Biochemist: The target is the hydrogenase maturation peptidase HycI from a Thermoplasmatota archaeon, and we start with an 84-residue minibinder.

Target: MPDKLLLGVGNDIRGDDAVGEAVVREFDSKEWDTIDCGSVPENHITLIEEDLYELVVIVDAAHMELEPGEIRIVPRELLGVFTMSTHALPLSTVMDFLDKKVGEVFLIGIQPKDMSLKEGMTPELKKAKNKMIELLNSGRWRDIPKLKKK

Starting binder: MKAKFEFFGIEVDFSEVGDNVGEFVANILDSLIEQGFSESERLRYLNVQLMMLELNKDEIDEEVFEELKKELKPYIKELREEMR

Structure prediction before any mutation:
């Protein structure tokens, strides 16, 4: 049984807002379980049993005032400063809930370029998706820079 | 009392559960149906309420908290299966 869980959050009819879902859909590893949450992570996490996972990583598009395709670990305290994907429930609440169930919870944001209503991601976000998958497979995702205040 | 949570304009006060937890939970579901909530909206509502309950479990008697979880989870599972 994998002790790591990858959650993809986003909306695949909103251009680059699909990136979290795309990472999850294309990432295949024996070390991780994966869930494509779409825009409603709350529908996928409430039945997670305590201590089932040591680690949860959430991938989502995030407006971080960076160049398109940039990838950052987003500290909890910066969620209110930058715009995440639109959700009915704030990701900070989702992460607080997961903190009670698992050992570590990380949010990885990927800077989008175009989130207009259409299917398909920009080339920059397709490259970022592939890089994110590579980092997950190699275990080097922990070396992703943390997002900082300006 | 910090066990009162609103979502979709509907508030639930878990400090008012009383002796019959099953009836309390069933009344939540009946209220959602009476107000015209779809299966999708009911699923999201119940998941949010369960999350808020877990986040604030220190505000609720431990035995009542555990019974609320036991009563809510089957409804959530049923709704997830019906939406497949």
């Amino acid at each position: 049984m994998p002790d790591k869980l990858l959650l993809g959050v986003g909306n695949d009819i909103r251009g680059d807002d699909a990136v979290g879902e795309a990472v999850v859909r294309e990432f295949d590893s024996k070390e991780w379980d994966t869930i494509d949450c779409g825009s409603v992570p709350e529908n996928h996490i409430t039945l997670i049993e305590e201590d089932l996972y040591e680690l949860v990583v959430i991938v989502d598009a995030a407006h971080m005032e960076l160049e398109p395709g940039e990838i950052r670990i987003v500290p909890r305290e910066l969620l209110g400063v930058f715009t995440m994907s639109t959700h009915a429930l704030p990701l900070s609440t989702v992460m607080d809930f997961l903190d009670k169930k698992v050992g570590e919870v990380f949010l990885i944001g990927i800077q989008p370029k175009d989130m207009s209503l259409k299917e398909g991601m920009t080339p920059e976000l397709k490259k970022a998706k592939n890089k994110m998958i590579e980092l997950l497979n190699s275990g080097r995702w922990r070396d992703i820079p943390k997002l900082k205040k300006k | 009392m910090k066990a009162k949570f609103e979502f979709f304009g509907i508030e639930v006060d878990f400090s008012e559960v009383g002796d019959n937890v099953g009836e309390f939970v069933a009344n939540i579901l009946d209220s959602l149906i009476e107000q015209g909530f779809s299966e999708s909206e009911r699923l999201r509502y119940l998941n949010v309420q369960l999350m808020m309950l877990e986040l604030n479990k220190d505000e609720i008697d431990e035995e009542v908290f555990e019974e609320l979880k036991k009563e809510l989870k089957p409804y959530i599972k049923e709704l997830r299966e019906e939406m497949r």

Where is the site?

Structural biologist: It spans target helix residues E42, N43, T93, D96, F97, K100 and K101, and loop residues V40, I45, T46, L47, A88 and L89. The binder meets it with helices 2 and 3. All structures and binding effects here are computed, not measured.

Biochemist: Each mutant is compared with the baseline, the best design so far. What would you expect from M51R, in helix 2?

Structural biologist: Expect much weaker binding, with no reliable docking. M51 nestles among target residues including I45, L89, V94 and F97. Burying a charge in that greasy patch is probably costly.

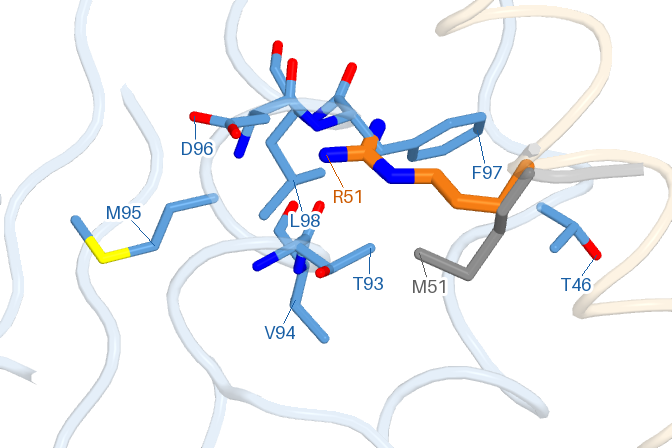
M51R overlaid on the baseline pose near target T46, T93, V94 and F97, with the old side chain gray, the new orange and the target blue. Only one of the repeated predictions is pictured each time, with dashes for its possible hydrogen bonds; the description keeps to bonds found in a majority of the models.

Biochemist: Classify K77Y, in helix 3: enhancing, neutral or detrimental?

Structural biologist: Predicted neutral, so the baseline stays. Lysine and tyrosine both rest against target L47, and the ring apparently adds little.

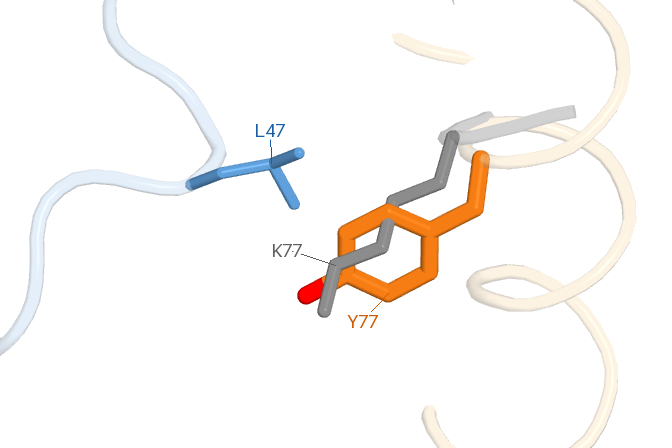
K77Y with target L47.

Biochemist: Characterise the effect of L55K, in helix 2.

Structural biologist: Very unfavourable: predicted binding suffers badly. L55 lies against target D96, F97 and K100, whereas the mutant finds no convincing placement. Lysine may both fit F97 poorly and repel K100.

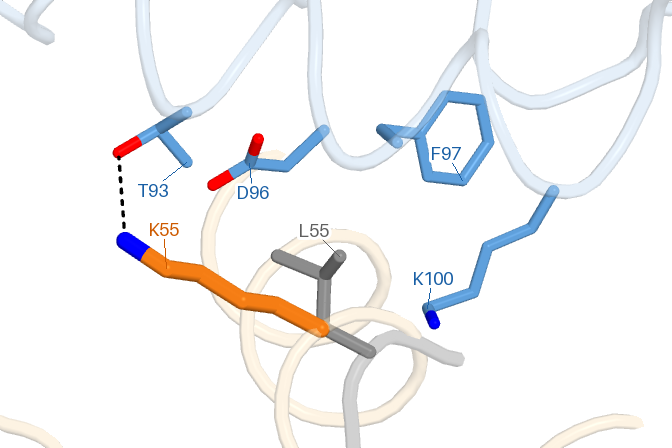
L55K with target D96, F97 and K100.

Biochemist: What should N47T do, on the same helix?

Structural biologist: Expect far weaker binding. Binder N47 touches target E42 and hydrogen-bonds to target N43 and T46. With threonine the docking becomes uncertain, perhaps because a shorter, branched side chain cannot reproduce the amide's bonds.

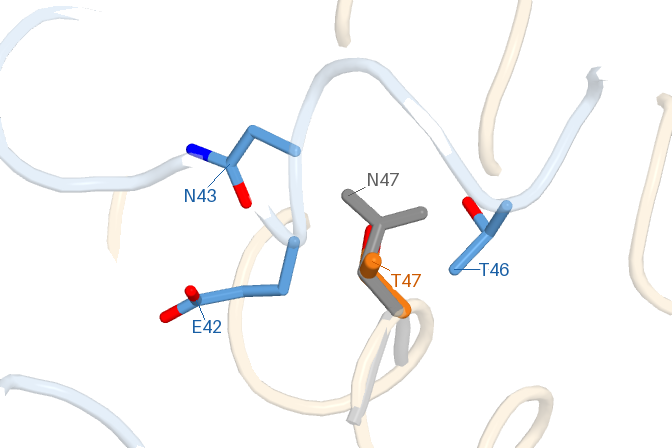
N47T with target E42, N43 and T46.

Biochemist: How would you class K77R?

Structural biologist: Neutral in the prediction, and not retained. Arginine keeps the charge but only grazes target L47 and E49, while binder V48 loses contact with target L89. Position 77 seems tolerant.

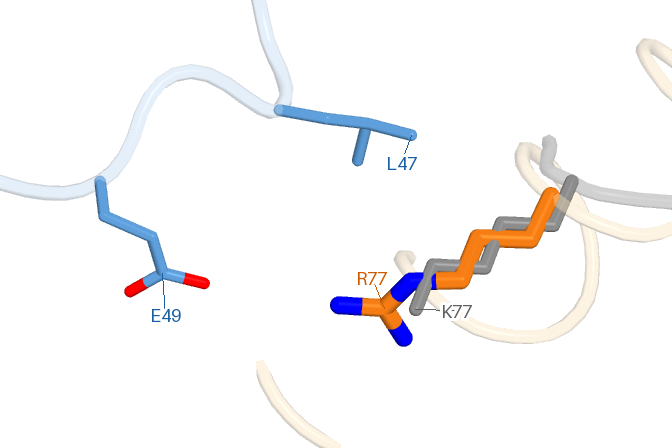
K77R with target L47 and E49.

Biochemist: What is the effect of V48Y, in helix 2?

Structural biologist: Unfavourable: modelled binding declines. Valine fits against target E42 and L89, while tyrosine keeps only L89. The ring may be too large for that space.

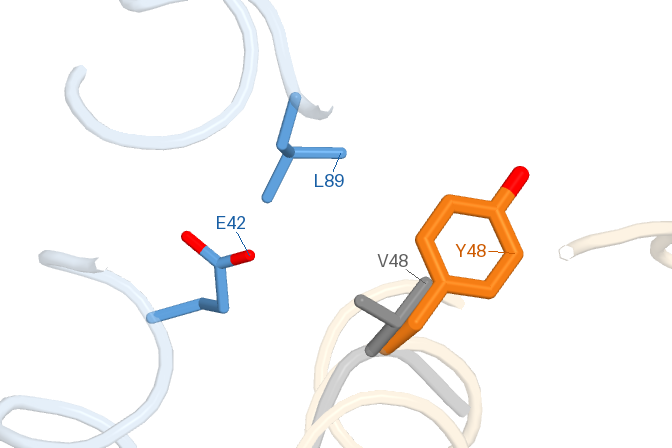
V48Y with target E42 and L89.

Biochemist: What would you expect from R44L with N47L, both in helix 2?

Structural biologist: Much weaker binding, probably, and no dependable binding mode. Binder R44 touches target V40 and forms a salt bridge with target E42. Leucines can supply neither that bridge nor the hydrogen bonds of binder N47, though we cannot apportion the loss.

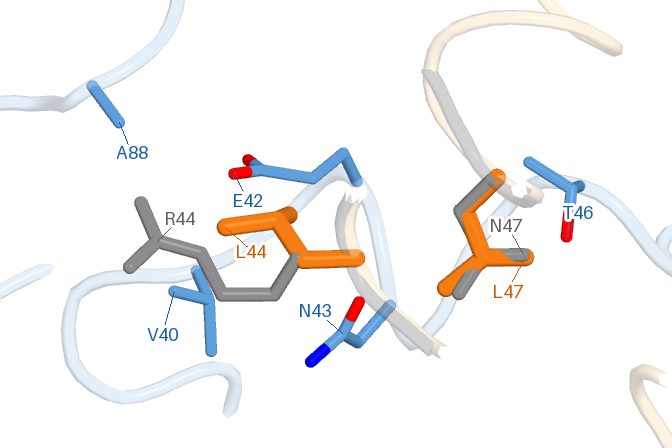
R44L and N47L overlaid on the baseline pose near target V40, E42, N43 and T46.

Biochemist: Classify F8Y, in a loop, together with M51V.

Structural biologist: Predicted enhancing, and this becomes the baseline. Neither residue at position 8 makes lasting target contact. V51 covers less than methionine but retains hydrophobic target I45, L89 and F97. Binder L50 now meets target T46, and binder R80 hydrogen-bonds to the target N43 backbone, while binder K73, I76 and K77 leave target L47. The binder may be seated better, but neither edit can be credited alone.

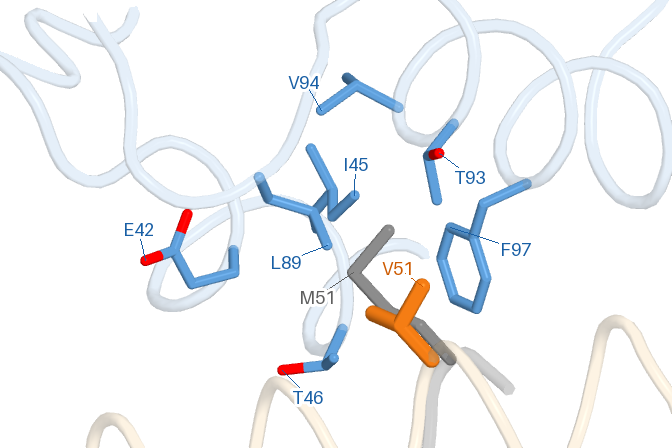
M51V with target I45, L89 and F97.

Biochemist: Characterise N47Q, V48N and L50N together, all in helix 2.

Structural biologist: Strongly unfavourable by prediction, with no trustworthy complex. Glutamine lengthens the amide that bonds to target N43 and T46. The asparagines replace nonpolar side chains lying on target E42 and T46. Any of these could be responsible.

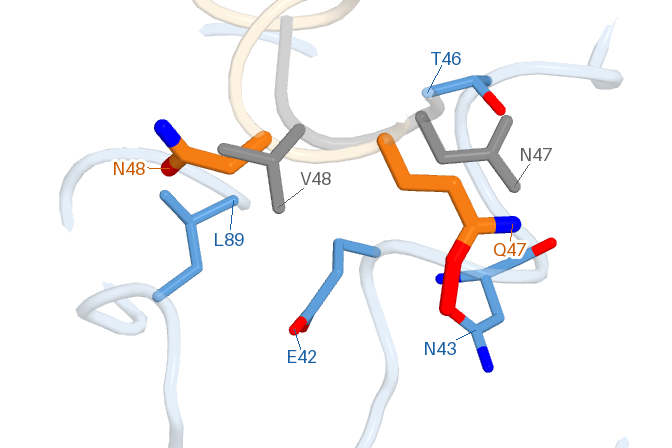
N47Q and V48N with target E42, N43, T46 and L89.

Biochemist: And your expectation for R44F?

Structural biologist: Weaker binding, likely. Phenylalanine still lies against target V40 and E42, but the salt bridge disappears, and binder K69 approaches the similarly charged target K101. A ring offering no polar partner may suit E42 poorly.

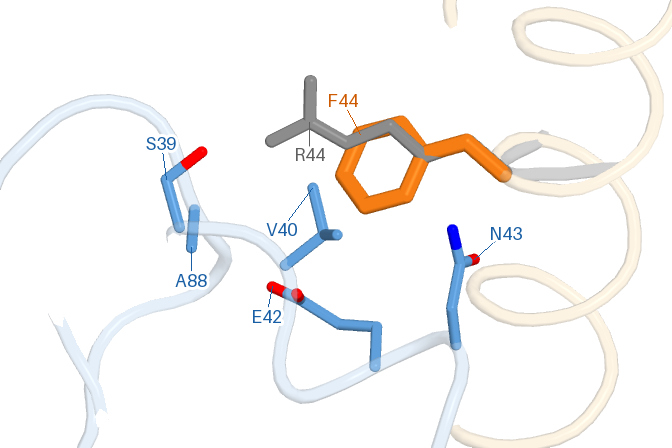
R44F with target V40 and E42.

Biochemist: Where does R44N fall?

Structural biologist: Enhancing, as modelled, so it joins the baseline. Asparagine exchanges arginine's packing and salt bridge for hydrogen bonds to target E42 and N43, suggesting that a short polar group serves better than a charge. Binder F7 shifts from target A88 to L89, and binder K73 regains target L47. Binder L43 and V51 loosen from target N43 and I45, respectively. Binder K69 again nears target K101, so that hardly explains the phenylalanine result.

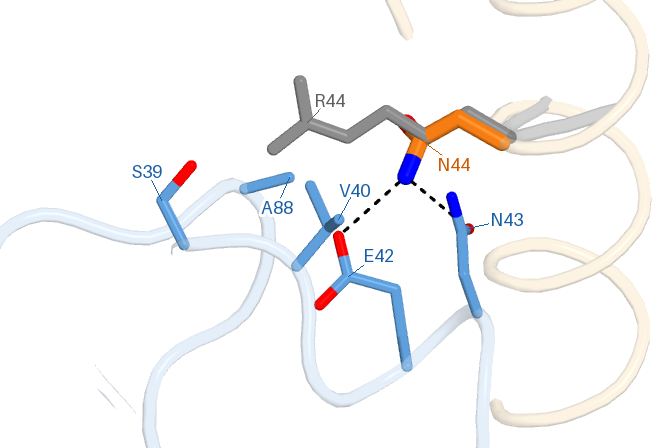
R44N with target V40, E42 and N43.

Biochemist: What does K57E do, in helix 2?

Structural biologist: It is favourable: predicted binding improves, and the edit is carried forward. K57 has no persistent target contact, whereas glutamate forms a salt bridge with target K100. That pairing plausibly outweighs binder L55 losing its contact with the same lysine.

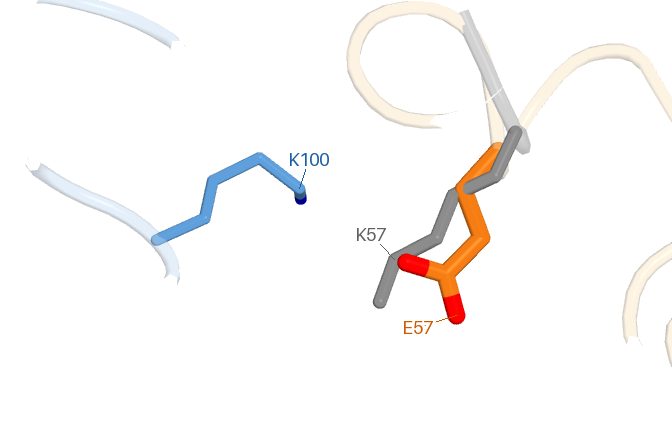
K57E with target K100.

Biochemist: What would you expect from L43A and L50A in helix 2, plus K73R in helix 3?

Structural biologist: Expect much weaker binding. Binder position 43 loses its faint contact with target N43, A50 only brushes target T46, and binder N47 loses its hydrogen bond to target N43. R73 keeps target L47 and gains a salt bridge to target E49, but the combination still suffers. The leucines may support the neighbouring hydrogen bonding.

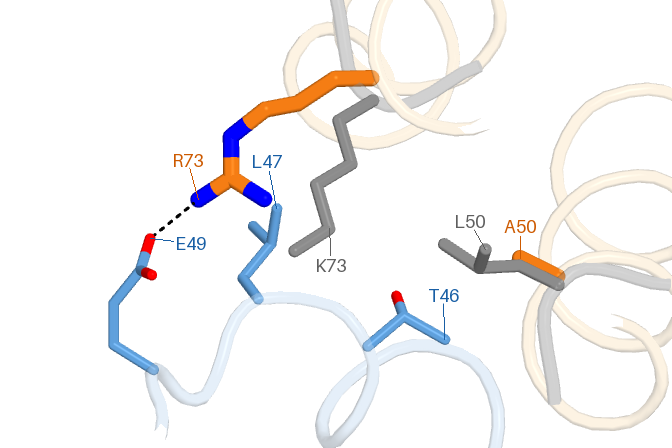
K73R and L50A with target T46, L47 and E49.

Biochemist: How does V48E classify?

Structural biologist: Highly detrimental in the model. Glutamate still reaches target L89, but where valine lay against target E42, negative charges now face each other. Repulsion is the likely cost.

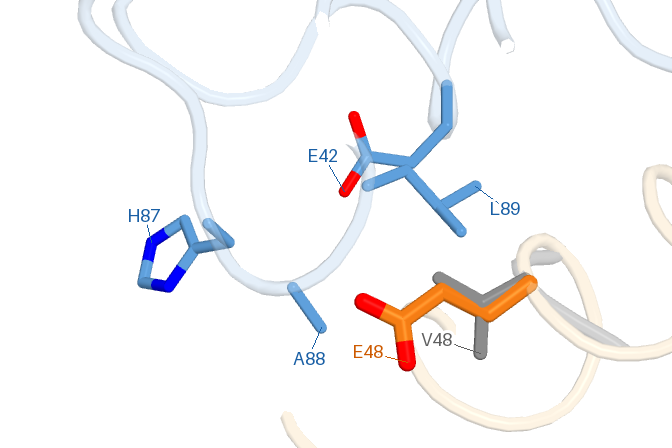
V48E with target E42 and L89.

Biochemist: Characterise N47Y with M52L, both in helix 2.

Structural biologist: Very unfavourable: predicted binding drops sharply and no credible docking emerges. M52 only skims target L89 and T93, so I suspect the lost amide at position 47, although this pair doesn't isolate it.

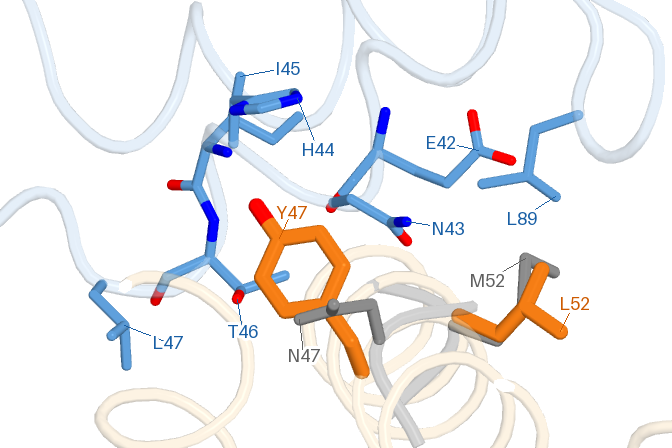
N47Y and M52L overlaid on the baseline pose near target E42, N43, T46 and L89.

Biochemist: Suppose N47Y comes with N44Q and, in helix 3, R80L?

Structural biologist: Expect far weaker binding. Y47 touches target E42, N43 and T46 without hydrogen-bonding. Q44 reaches target V40 and bonds to E42, but no longer to N43. L80 gives up arginine's contact with target L47, and binder E57 loses its salt bridge. Packing apparently cannot replace those polar interactions, though the edits share the result.

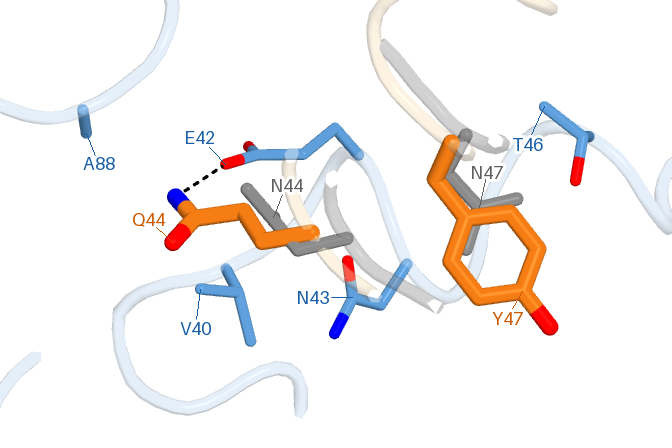
N47Y and N44Q with target V40, E42, N43 and T46.

Biochemist: Which class does L55F belong in?

Structural biologist: Severely detrimental, by prediction. Phenylalanine keeps target D96 but loses F97, and the bridge from binder E57 to target K100 breaks. Taken with the lysine result, this suggests leucine's shape matters as well as its hydrophobicity.

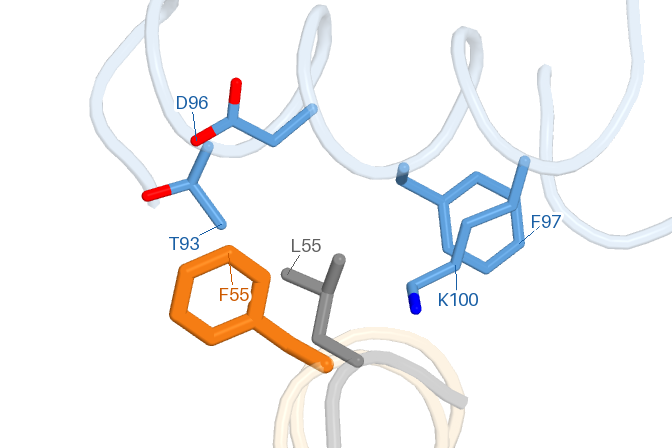
L55F with target D96, F97 and K100.

Biochemist: What is the effect of L50F, M52K and K77R together?

Structural biologist: Unfavourable: computed binding weakens. F50 keeps target T46 and adds F97, K52 just grazes target L89, and R77 stays on target L47. Binder F7 moves from target L89 to A88. These contacts don't clearly explain the decline.

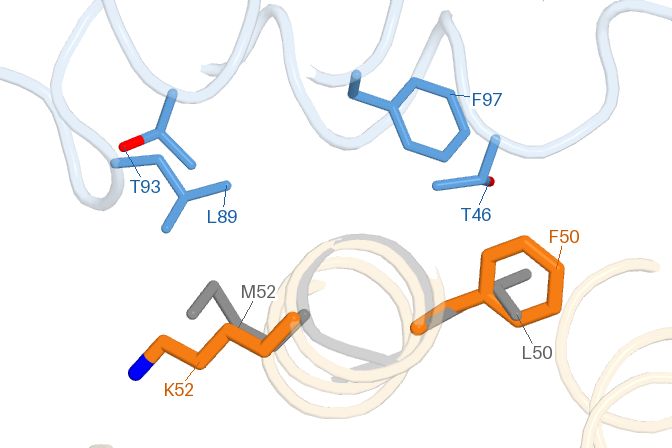
L50F and M52K with target T46, L89, T93 and F97.

Biochemist: What would you expect from V51I, K77R and R80T?

Structural biologist: Stronger binding, probably, and all three enter the baseline. Isoleucine keeps valine's contacts with target L89 and F97 and adds E42, I45 and T46. R77 remains on target L47, while T80 withdraws from it. Fuller packing at position 51 is a plausible explanation, but that edit is never seen alone.

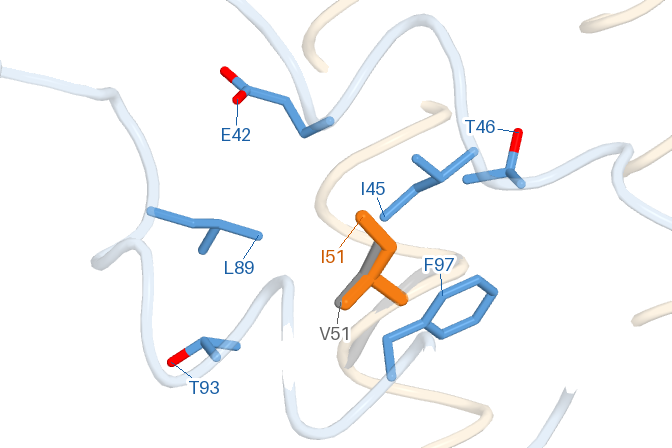
V51I with target E42, I45, T46, L89 and F97.

Biochemist: Which design is best overall?

Structural biologist: That mutant, which carries F8Y, R44N, M51I, K57E, K77R and R80T relative to the start. Its predicted binding is far better, and its interface is modelled with confidence.

Final binder: MKAKFEFYGIEVDFSEVGDNVGEFVANILDSLIEQGFSESERLNYLNVQLIMLELNEDEIDEEVFEELKKELKPYIRELTEEMR

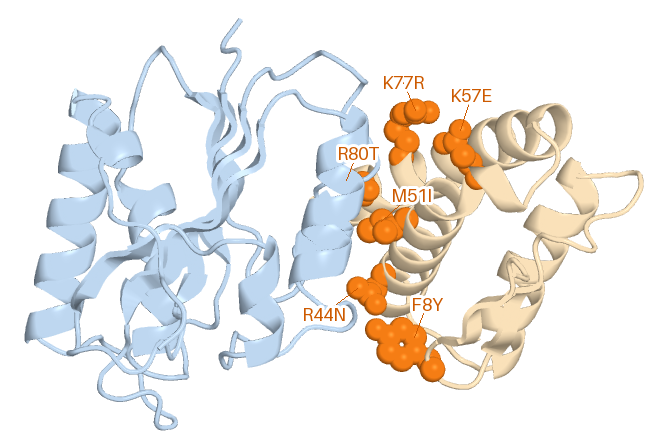
The final complex, target pale blue and binder pale orange, with side chains changed from the start as orange spheres.

Biochemist: So what does this target want from a binder?

Structural biologist: The predictions favour a helix 2 combining short amides with well-fitted aliphatic side chains. Binder N44 and N47 hydrogen-bond to the target's E42, N43 and T46 patch, and every mutant replacing binder N47 fares much worse. Position 51 suits a nonpolar residue such as isoleucine against target I45, L89 and F97, flanked by valine at 48 and leucines at 50 and 55. Binder E54 and E57 complement target K101 and K100. Helix 3 rests on target L47, with latitude at position 77.

The predictions argue against positive charge at 51 or 55, negative charge at 48, and aromatic rings at 44, 48 or 55.